The target is bacterial thioredoxin: MAENSATVAVTDDSFNQDVLSSSTPVLVDFWATWCGPCKMVAPVLEEIASEKAGDLKVAKIDVDANPATARDFQVVSIPTLILFKDGQPVKRIVGAKGKAALLREIADDLG

The starting binder is a nanobody, numbered sequentially along its chain: DVQLQASGGGSVQAGGSLRLSCVASQNLDDFLSMGWYRQVPGSQRERVALILARFTVYAGSVEGRFTISRDNAKNSIYLQMNNLKPEDSAVYYCRAGDFRSYWGQGTQVTVSS

Predicted complex (target, then binder):
């Protein structure tokens, strides 16, 4: 990911440290370069990551480059977002959604 | 219906060890995650250790002292707890599932100075 981005790129090798071991909830975007709807979600995720800094971490993982993690969490379509809290997947959001919809989906989990 | 049976709690002196066991009513491969949580009265359950897919995750306060493991042939997960400290005293619960949680009955661990 670009260094000026509020979202964090993660990989099969960094997922445990960057997502599962995080003390902050992590919303993980499973995406690929061929995925048109994923491109529509990307700017929404940058806004959320910037606005919720300190309370929510937003990570992105390219499923073509990192197929093991997509397999681990049974991601069969993209975009898929999974919210992790204390290493536990607590919410799965399938498909492209707008900012307000995404925030509503995760609100109860961001105490 | 998933049933989880936890056992192995007890009382030990600080510096001692205990091994908790949790037997599931079905194959562990049916679950995305499995692990151990603990709770002291008046607090929320906190994650201690979990196996999530190919990952193993520990609370920072127990890392290096506790080891989670699984035995698929026995449908069991274990928590080996070494160098126990009084602050490890709690009711320990095993958990399995995916986005839905199934919980075992708690087993008390008490560590005295």
């Amino acid at each position: 990911m670009a260094e000026n981005s509020a979202t964090v790129a993660v990989t099969d090798d960094s997922f445990n440290q960057d997502v599962l071991s995080s003390s902050t909830p992590v919303l993980v975007d499973f995406w690929a370069t061929w995925c048109g709807p994923c491109k529509m979600v990307a700017p929404v995720l940058e806004e959320i990551a910037s606005e919720k800094a300190g309370d929510l971490k937003v990570a992105k993982i390219d499923v073509d480059a990192n197929p093991a993690t997509a397999r681990d969490f049974q991601v069969v379509s993209i975009p898929t977002l999974i919210l992790f809290k204390d290493g536990q997947p607590v919410k799965r959001i399938v498909g492209a959604k707008g900012k307000a919809a995404l925030l509503r989906e995760i609100a109860d989990d961001l105490g | 219906d998933v049933q989880l049976q936890a056992s192995g709690g007890g009382s030990v002196q600080a510096g001692g060890s205990l091994r908790l066991s949790c037997v599931a009513s079905q194959n562990l491969d049916d679950f995305l995650s499995m692990g151990w949580y603990r709770q002291v009265p008046g607090s929320q359950r906190e994650r201690v250790a979990l196996i999530l897919a190919r990952f193993t995750v520990y609370a920072g306060s127990v890392e290096g002292r506790f080891t989670i493991s699984r035995d698929n042939a026995k449908n069991s997960i274990y928590l080996q707890m070494n160098n126990l400290k009084p602050e490890d005293s709690a009711v320990y619960y095993c958990r399995a599932g995916d986005f839905r949680s199934y919980w075992g009955q708690g087993t008390q661990v008490t560590v005295s100075s």

Every structure and every effect on binding described here comes from computation rather than experiment.

## L52F in CDR2

The first variant enlarges binder L52, which rests against target L20, F73 and P89. Predicted affinity is lower with L52F, and the complex cannot be placed reliably. The ring may be too bulky for this hydrophobic spot.

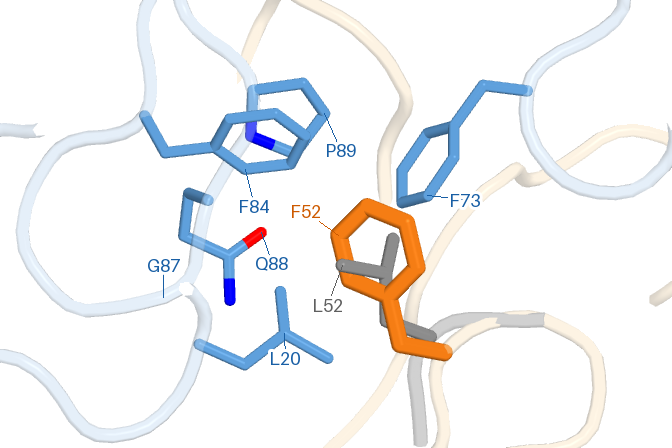
L52F near target L20, F73 and P89, with the old side chain gray, the new one orange and target residues blue. Dashes in these pictures mark polar contacts in a single prediction; the text counts only contacts that most of the models share.

## S33N in CDR1

S33N replaces a serine that hydrogen-bonds to target Q88. The variant comes out far behind in the prediction, with no dependable binding geometry. Asparagine can also form hydrogen bonds, but its longer reach probably fits poorly here.

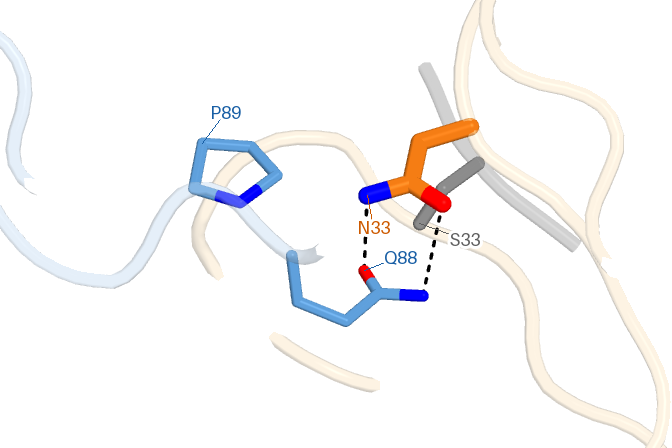
S33N beside target Q88 and P89.

## F99G in CDR3

Binder F99 lies across the target's strand residues I82, P89, V90, K91 and R92, and F99G removes its side chain. Predicted affinity decreases sharply. No convincing complex remains, suggesting that the ring is an anchor.

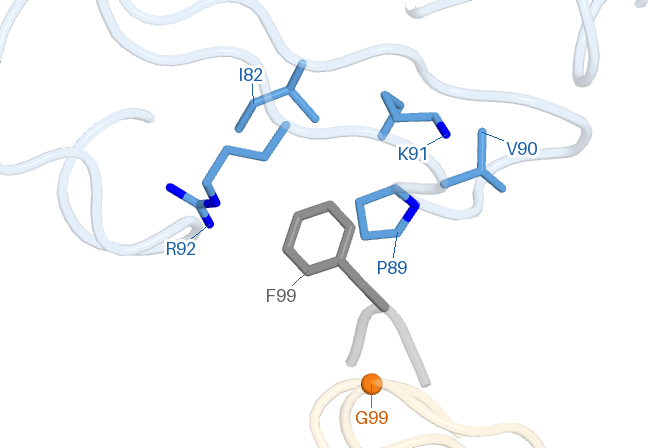
F99G with target I82 and P89 through R92.

## R54V in CDR2

R54V removes an arginine that forms salt bridges with target D12 and D72 and hydrogen-bonds to T69 and the D12 backbone. Predicted affinity is lower, so the starting design remains the incumbent. The binder's placement becomes uncertain, plausibly because a short, neutral valine cannot engage this acidic patch.

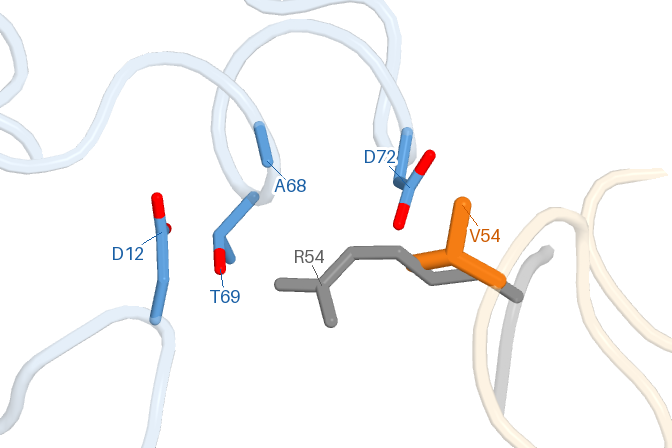
R54V among target D12, A68, T69 and D72.

## D98A in CDR3

Binder D98 only grazes target P89, and D98A trims it to a methyl group. Predicted affinity increases, making this variant the incumbent. The alanine settles against P89, whose nonpolar ring is likely a better partner for a methyl than for a carboxylate.

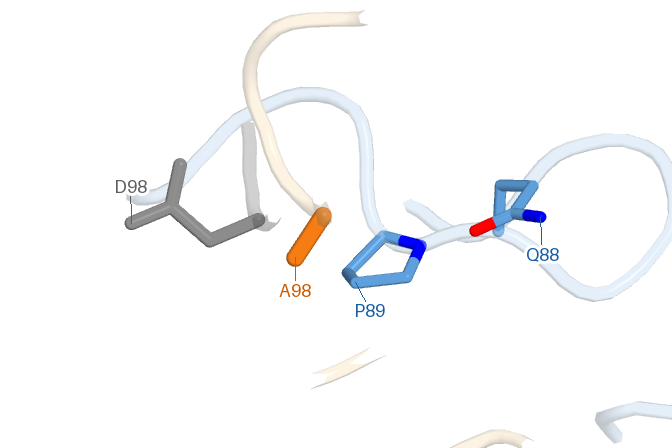
D98A next to target Q88 and P89.

## F55R in CDR2

F55R puts a charge where the binder's ring meets target F15, N16, L20 and F73. Predicted affinity is about the same, and the incumbent stays. The arginine still touches F15, hydrogen-bonds to target N16 and T69, and forms a salt bridge with D72. These gains may be offset by lost hydrophobic packing and by binder R54 giving up its own bond to T69.

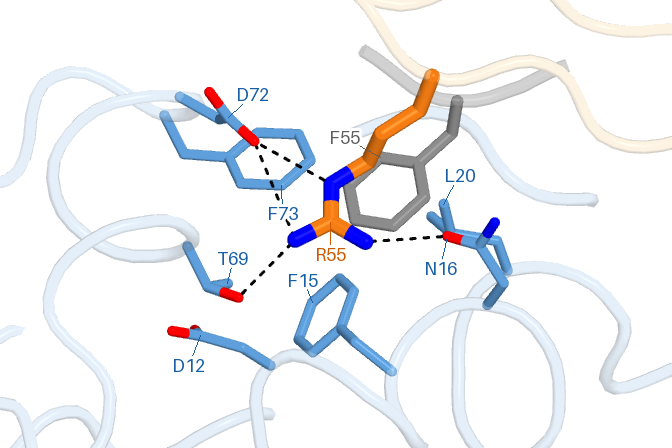
F55R with target F15, N16, T69 and D72.

## F55Q in CDR2

F55Q exchanges the same ring for a neutral amide. The prediction is roughly level, so F55 is kept. Glutamine hydrogen-bonds to target N16 and leans on L20, apparently enough to stand in for an aromatic residue.

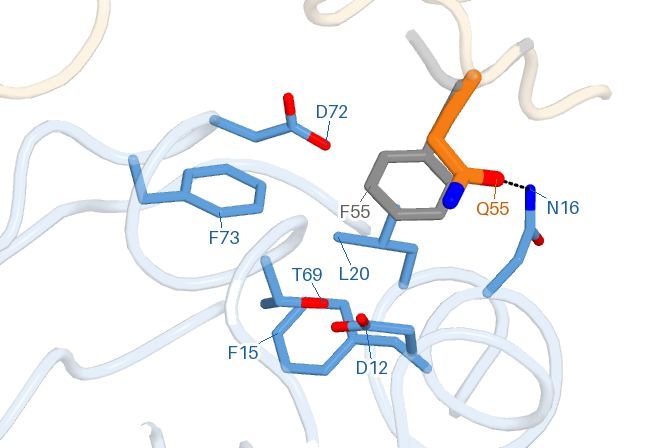
F55Q near target F15, N16, L20 and F73.

## G97T in CDR3

Binder G97 makes only faint contact with target Q88, and G97T gives it a branched side chain. Predicted affinity is much lower. With no trustworthy structure to inspect, one guess is that threonine lacks room among its present neighbors.

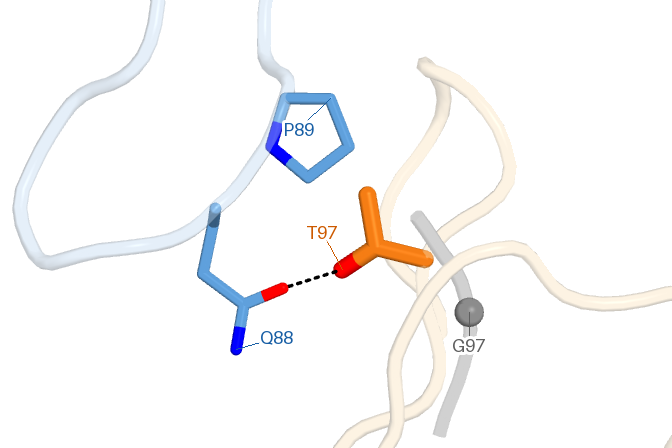
G97T beside target Q88 and P89.

## S33T, L52A and G97T

This variant combines S33T, at the serine bonded to target Q88, with L52A, at the leucine against target L20, F73 and P89, and G97T, at the glycine skimming Q88. It comes out ahead in the prediction and becomes the incumbent, with D98A carried along.

Both threonines hydrogen-bond to Q88 and press against P89, while A52 only brushes F73. Binder L32 gains contact with target Q74 and P89, and binder Y37 hydrogen-bonds to target D86. Meanwhile, binder F55 loses touch with F73, and binder R95 loses its hydrogen bond to Q88.

A substitution that was costly alone is thus part of a favorable set. Shrinking residue 52 may let the binder shift to accommodate the threonines, though no single substitution can take the credit.

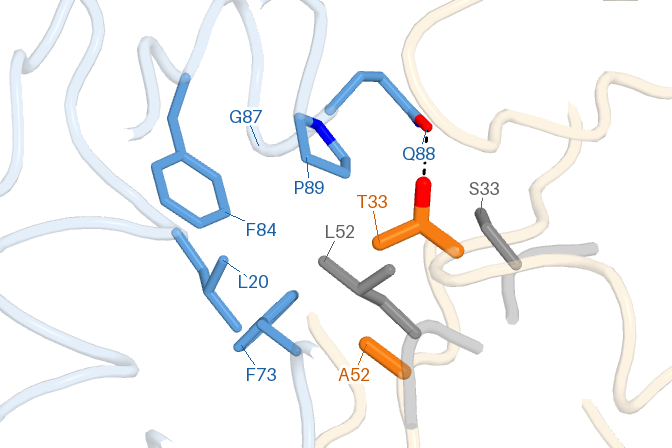
L52A and S33T with target L20, F73, Q88 and P89.

## L32M, T33K and R54H

L32M alters a leucine touching target F73, Q74 and P89. T33K replaces a threonine that engages target Q88 and P89, and R54H replaces the arginine paired with target D72. Predicted affinity decreases steeply, and no clear binding mode emerges. Crowding by lysine or loss of the salt bridge could be responsible, but the effects cannot be separated.

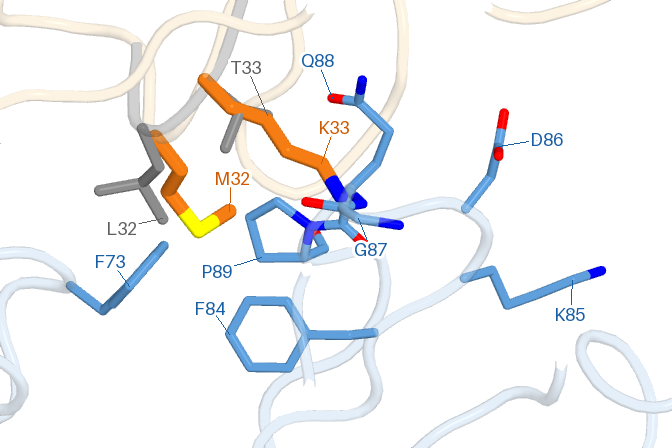
L32M and T33K, overlaid on the incumbent's pose, near target F73, Q88 and P89.

## T97S in CDR3

Binder T97 hydrogen-bonds to target Q88 and nestles against Q88 and P89. T97S keeps its hydroxyl but drops its methyl. The variant comes out behind in the prediction. Serine hardly reaches either target residue, which suggests that the methyl supplies packing and helps orient the hydroxyl.

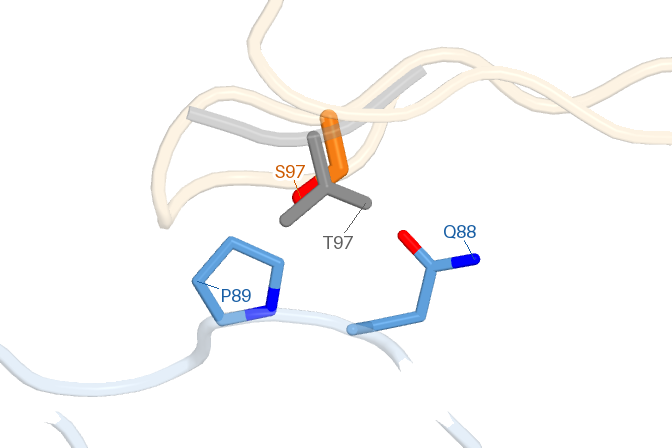
T97S facing target Q88 and P89.

## L50W in CDR2

L50W installs a large ring where binder L50 sits on target G87. Predicted affinity is far lower. Tryptophan reaches target L20 as well as G87, but binder T56 loses its backbone hydrogen bond to target N16, and binder V57 leaves target S21. The added bulk may pry that stretch of the loop away.

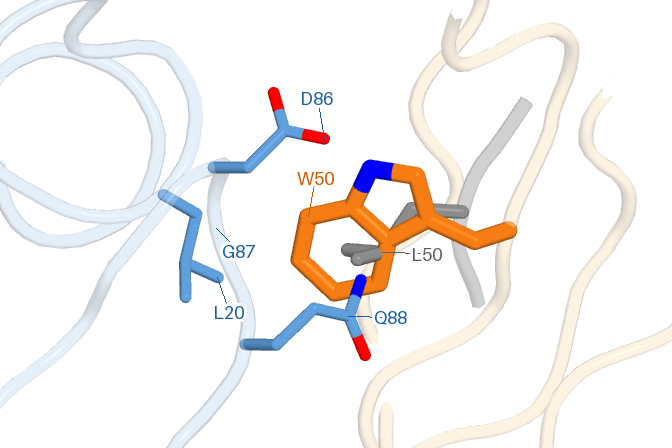
L50W with target L20, D86, G87 and Q88.

## L50I in CDR2

L50I keeps the size of the leucine on target G87 and moves its branch point. Predicted affinity decreases by a wide margin, so L50 stays. Isoleucine still contacts G87, while binder Y37 shifts its hydrogen bond from the side chain of target D86 to the backbone. Such small changes do not readily explain so large a loss.

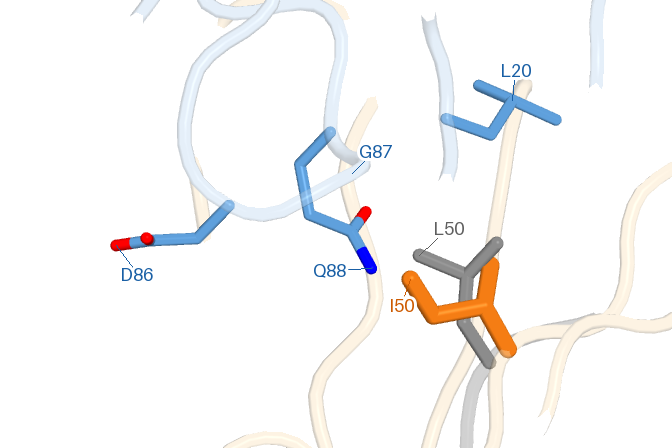
L50I with target L20, D86, G87 and Q88.

## F55Q revisited

Binder F55 now touches target F15, N16 and L20, and F55Q is tried in this setting. Predicted affinity is higher, and the variant becomes the incumbent. Glutamine lies against N16 and L20, and binder V57 regains an earlier contact with L20. The same substitution was neutral before. Perhaps the ring, having already lost target F73, is now cheaper to give up.

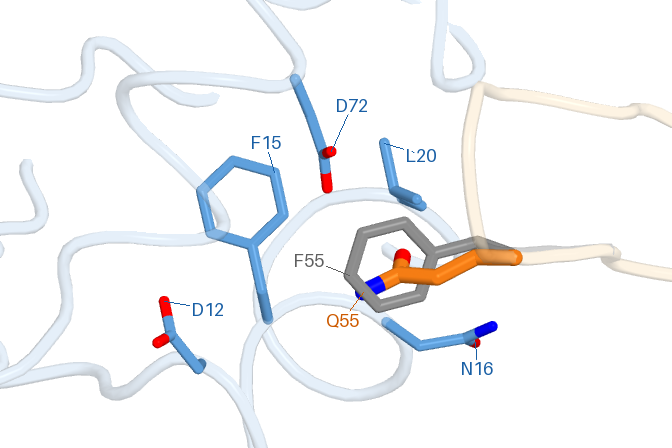
F55Q among target F15, N16, L20 and D72.

## F99G revisited

F99G again strips the ring from target I82 and P89 through R92, at a position that now also makes a backbone hydrogen bond with P89. The variant comes out far behind in the prediction, without a well-defined complex. The gains elsewhere apparently cannot replace this anchor.

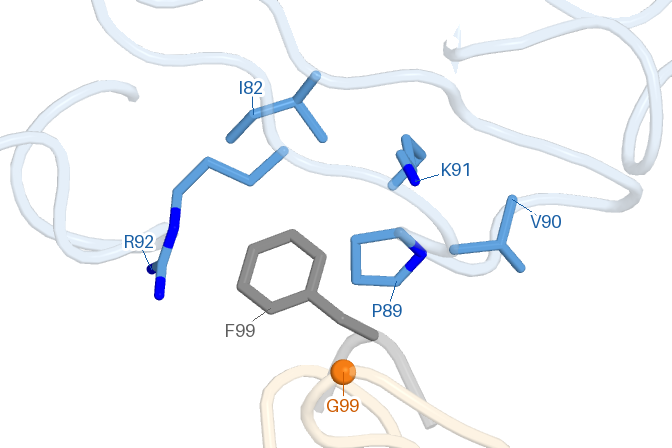
F99G, overlaid on the incumbent's pose, with target I82 and P89 through R92.

## D29E, T56I and A98N

D29E and A98N change residues that lightly touch target Q74 and P89, respectively, while T56I changes one whose backbone bonds to target N16. Predicted affinity is essentially unchanged, and none is kept. E29 stays peripheral, N98 has no persistent contact, and I56 preserves the backbone bond. These side chains probably contribute little at this stage.

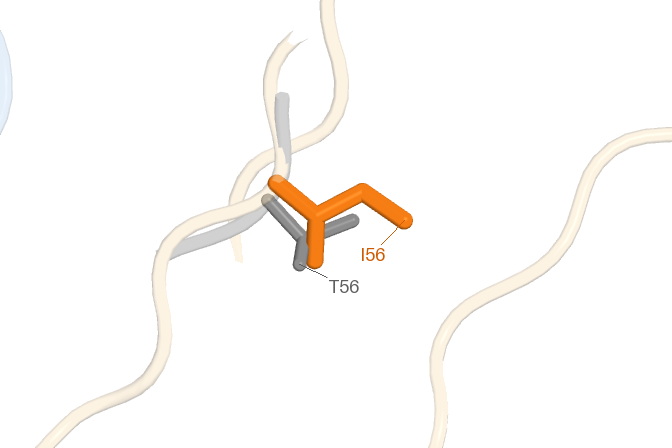
T56I, with no target residue near enough to draw.

## D29N in CDR1

D29N removes the charge from the binder residue grazing target Q74. The prediction is about even, and the incumbent stands. Asparagine makes the same marginal contact, consistent with a position at the rim of the interface.

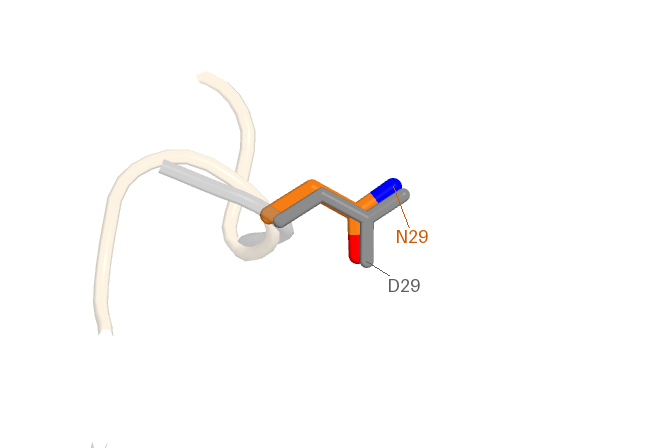
D29N, with no target residue within drawing range.

## What the predictions favor

The best design carries S33T, L52A, F55Q, G97T and D98A, and its predicted affinity is far higher than that of the starting nanobody.

Its sequence is: DVQLQASGGGSVQAGGSLRLSCVASQNLDDFLTMGWYRQVPGSQRERVALIAARQTVYAGSVEGRFTISRDNAKNSIYLQMNNLKPEDSAVYYCRATAFRSYWGQGTQVTVSS

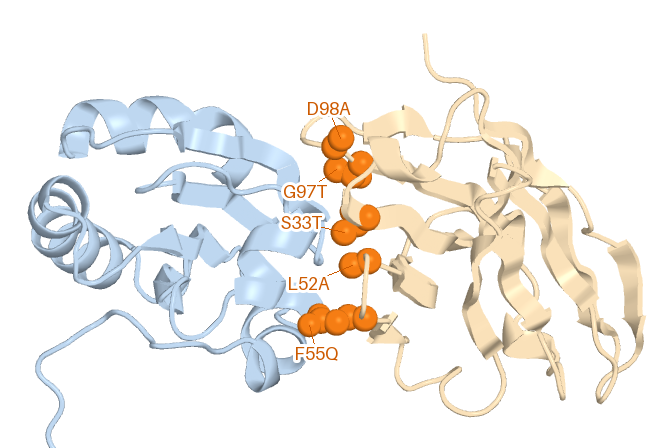
The final complex, with the target pale blue, the binder pale orange and side chains that differ from the start as orange spheres.

The confidently modelled interface centers on the target strand from Q88 to R92. The predictions favor a broad hydrophobic side chain, phenylalanine, at binder position 99 to cover it. They also favor threonines at 33 and 97, which offer hydroxyls to target Q88 and nonpolar surface to P89, provided they come as a set with a small alanine at 52.

Around this center, the favored binder keeps L32 against target F73 and P89, L50 on target G87, and framework residues Y37 and R47 bonded to target D86. Facing the helices, it pairs a positive R54 with target D72 and sets a polar Q55 against target N16 and L20. Binder positions 29 and 56 appear tolerant, as does 98 in the final setting, despite the earlier gain from replacing its aspartate.

The predictions argue against removing the ring at 99 or the arginine at 54, enlarging 52, placing asparagine at 33, and swapping L50 for tryptophan or even isoleucine. They also caution against judging a substitution in only one background, since both G97T and F55Q fare differently once other interface residues change.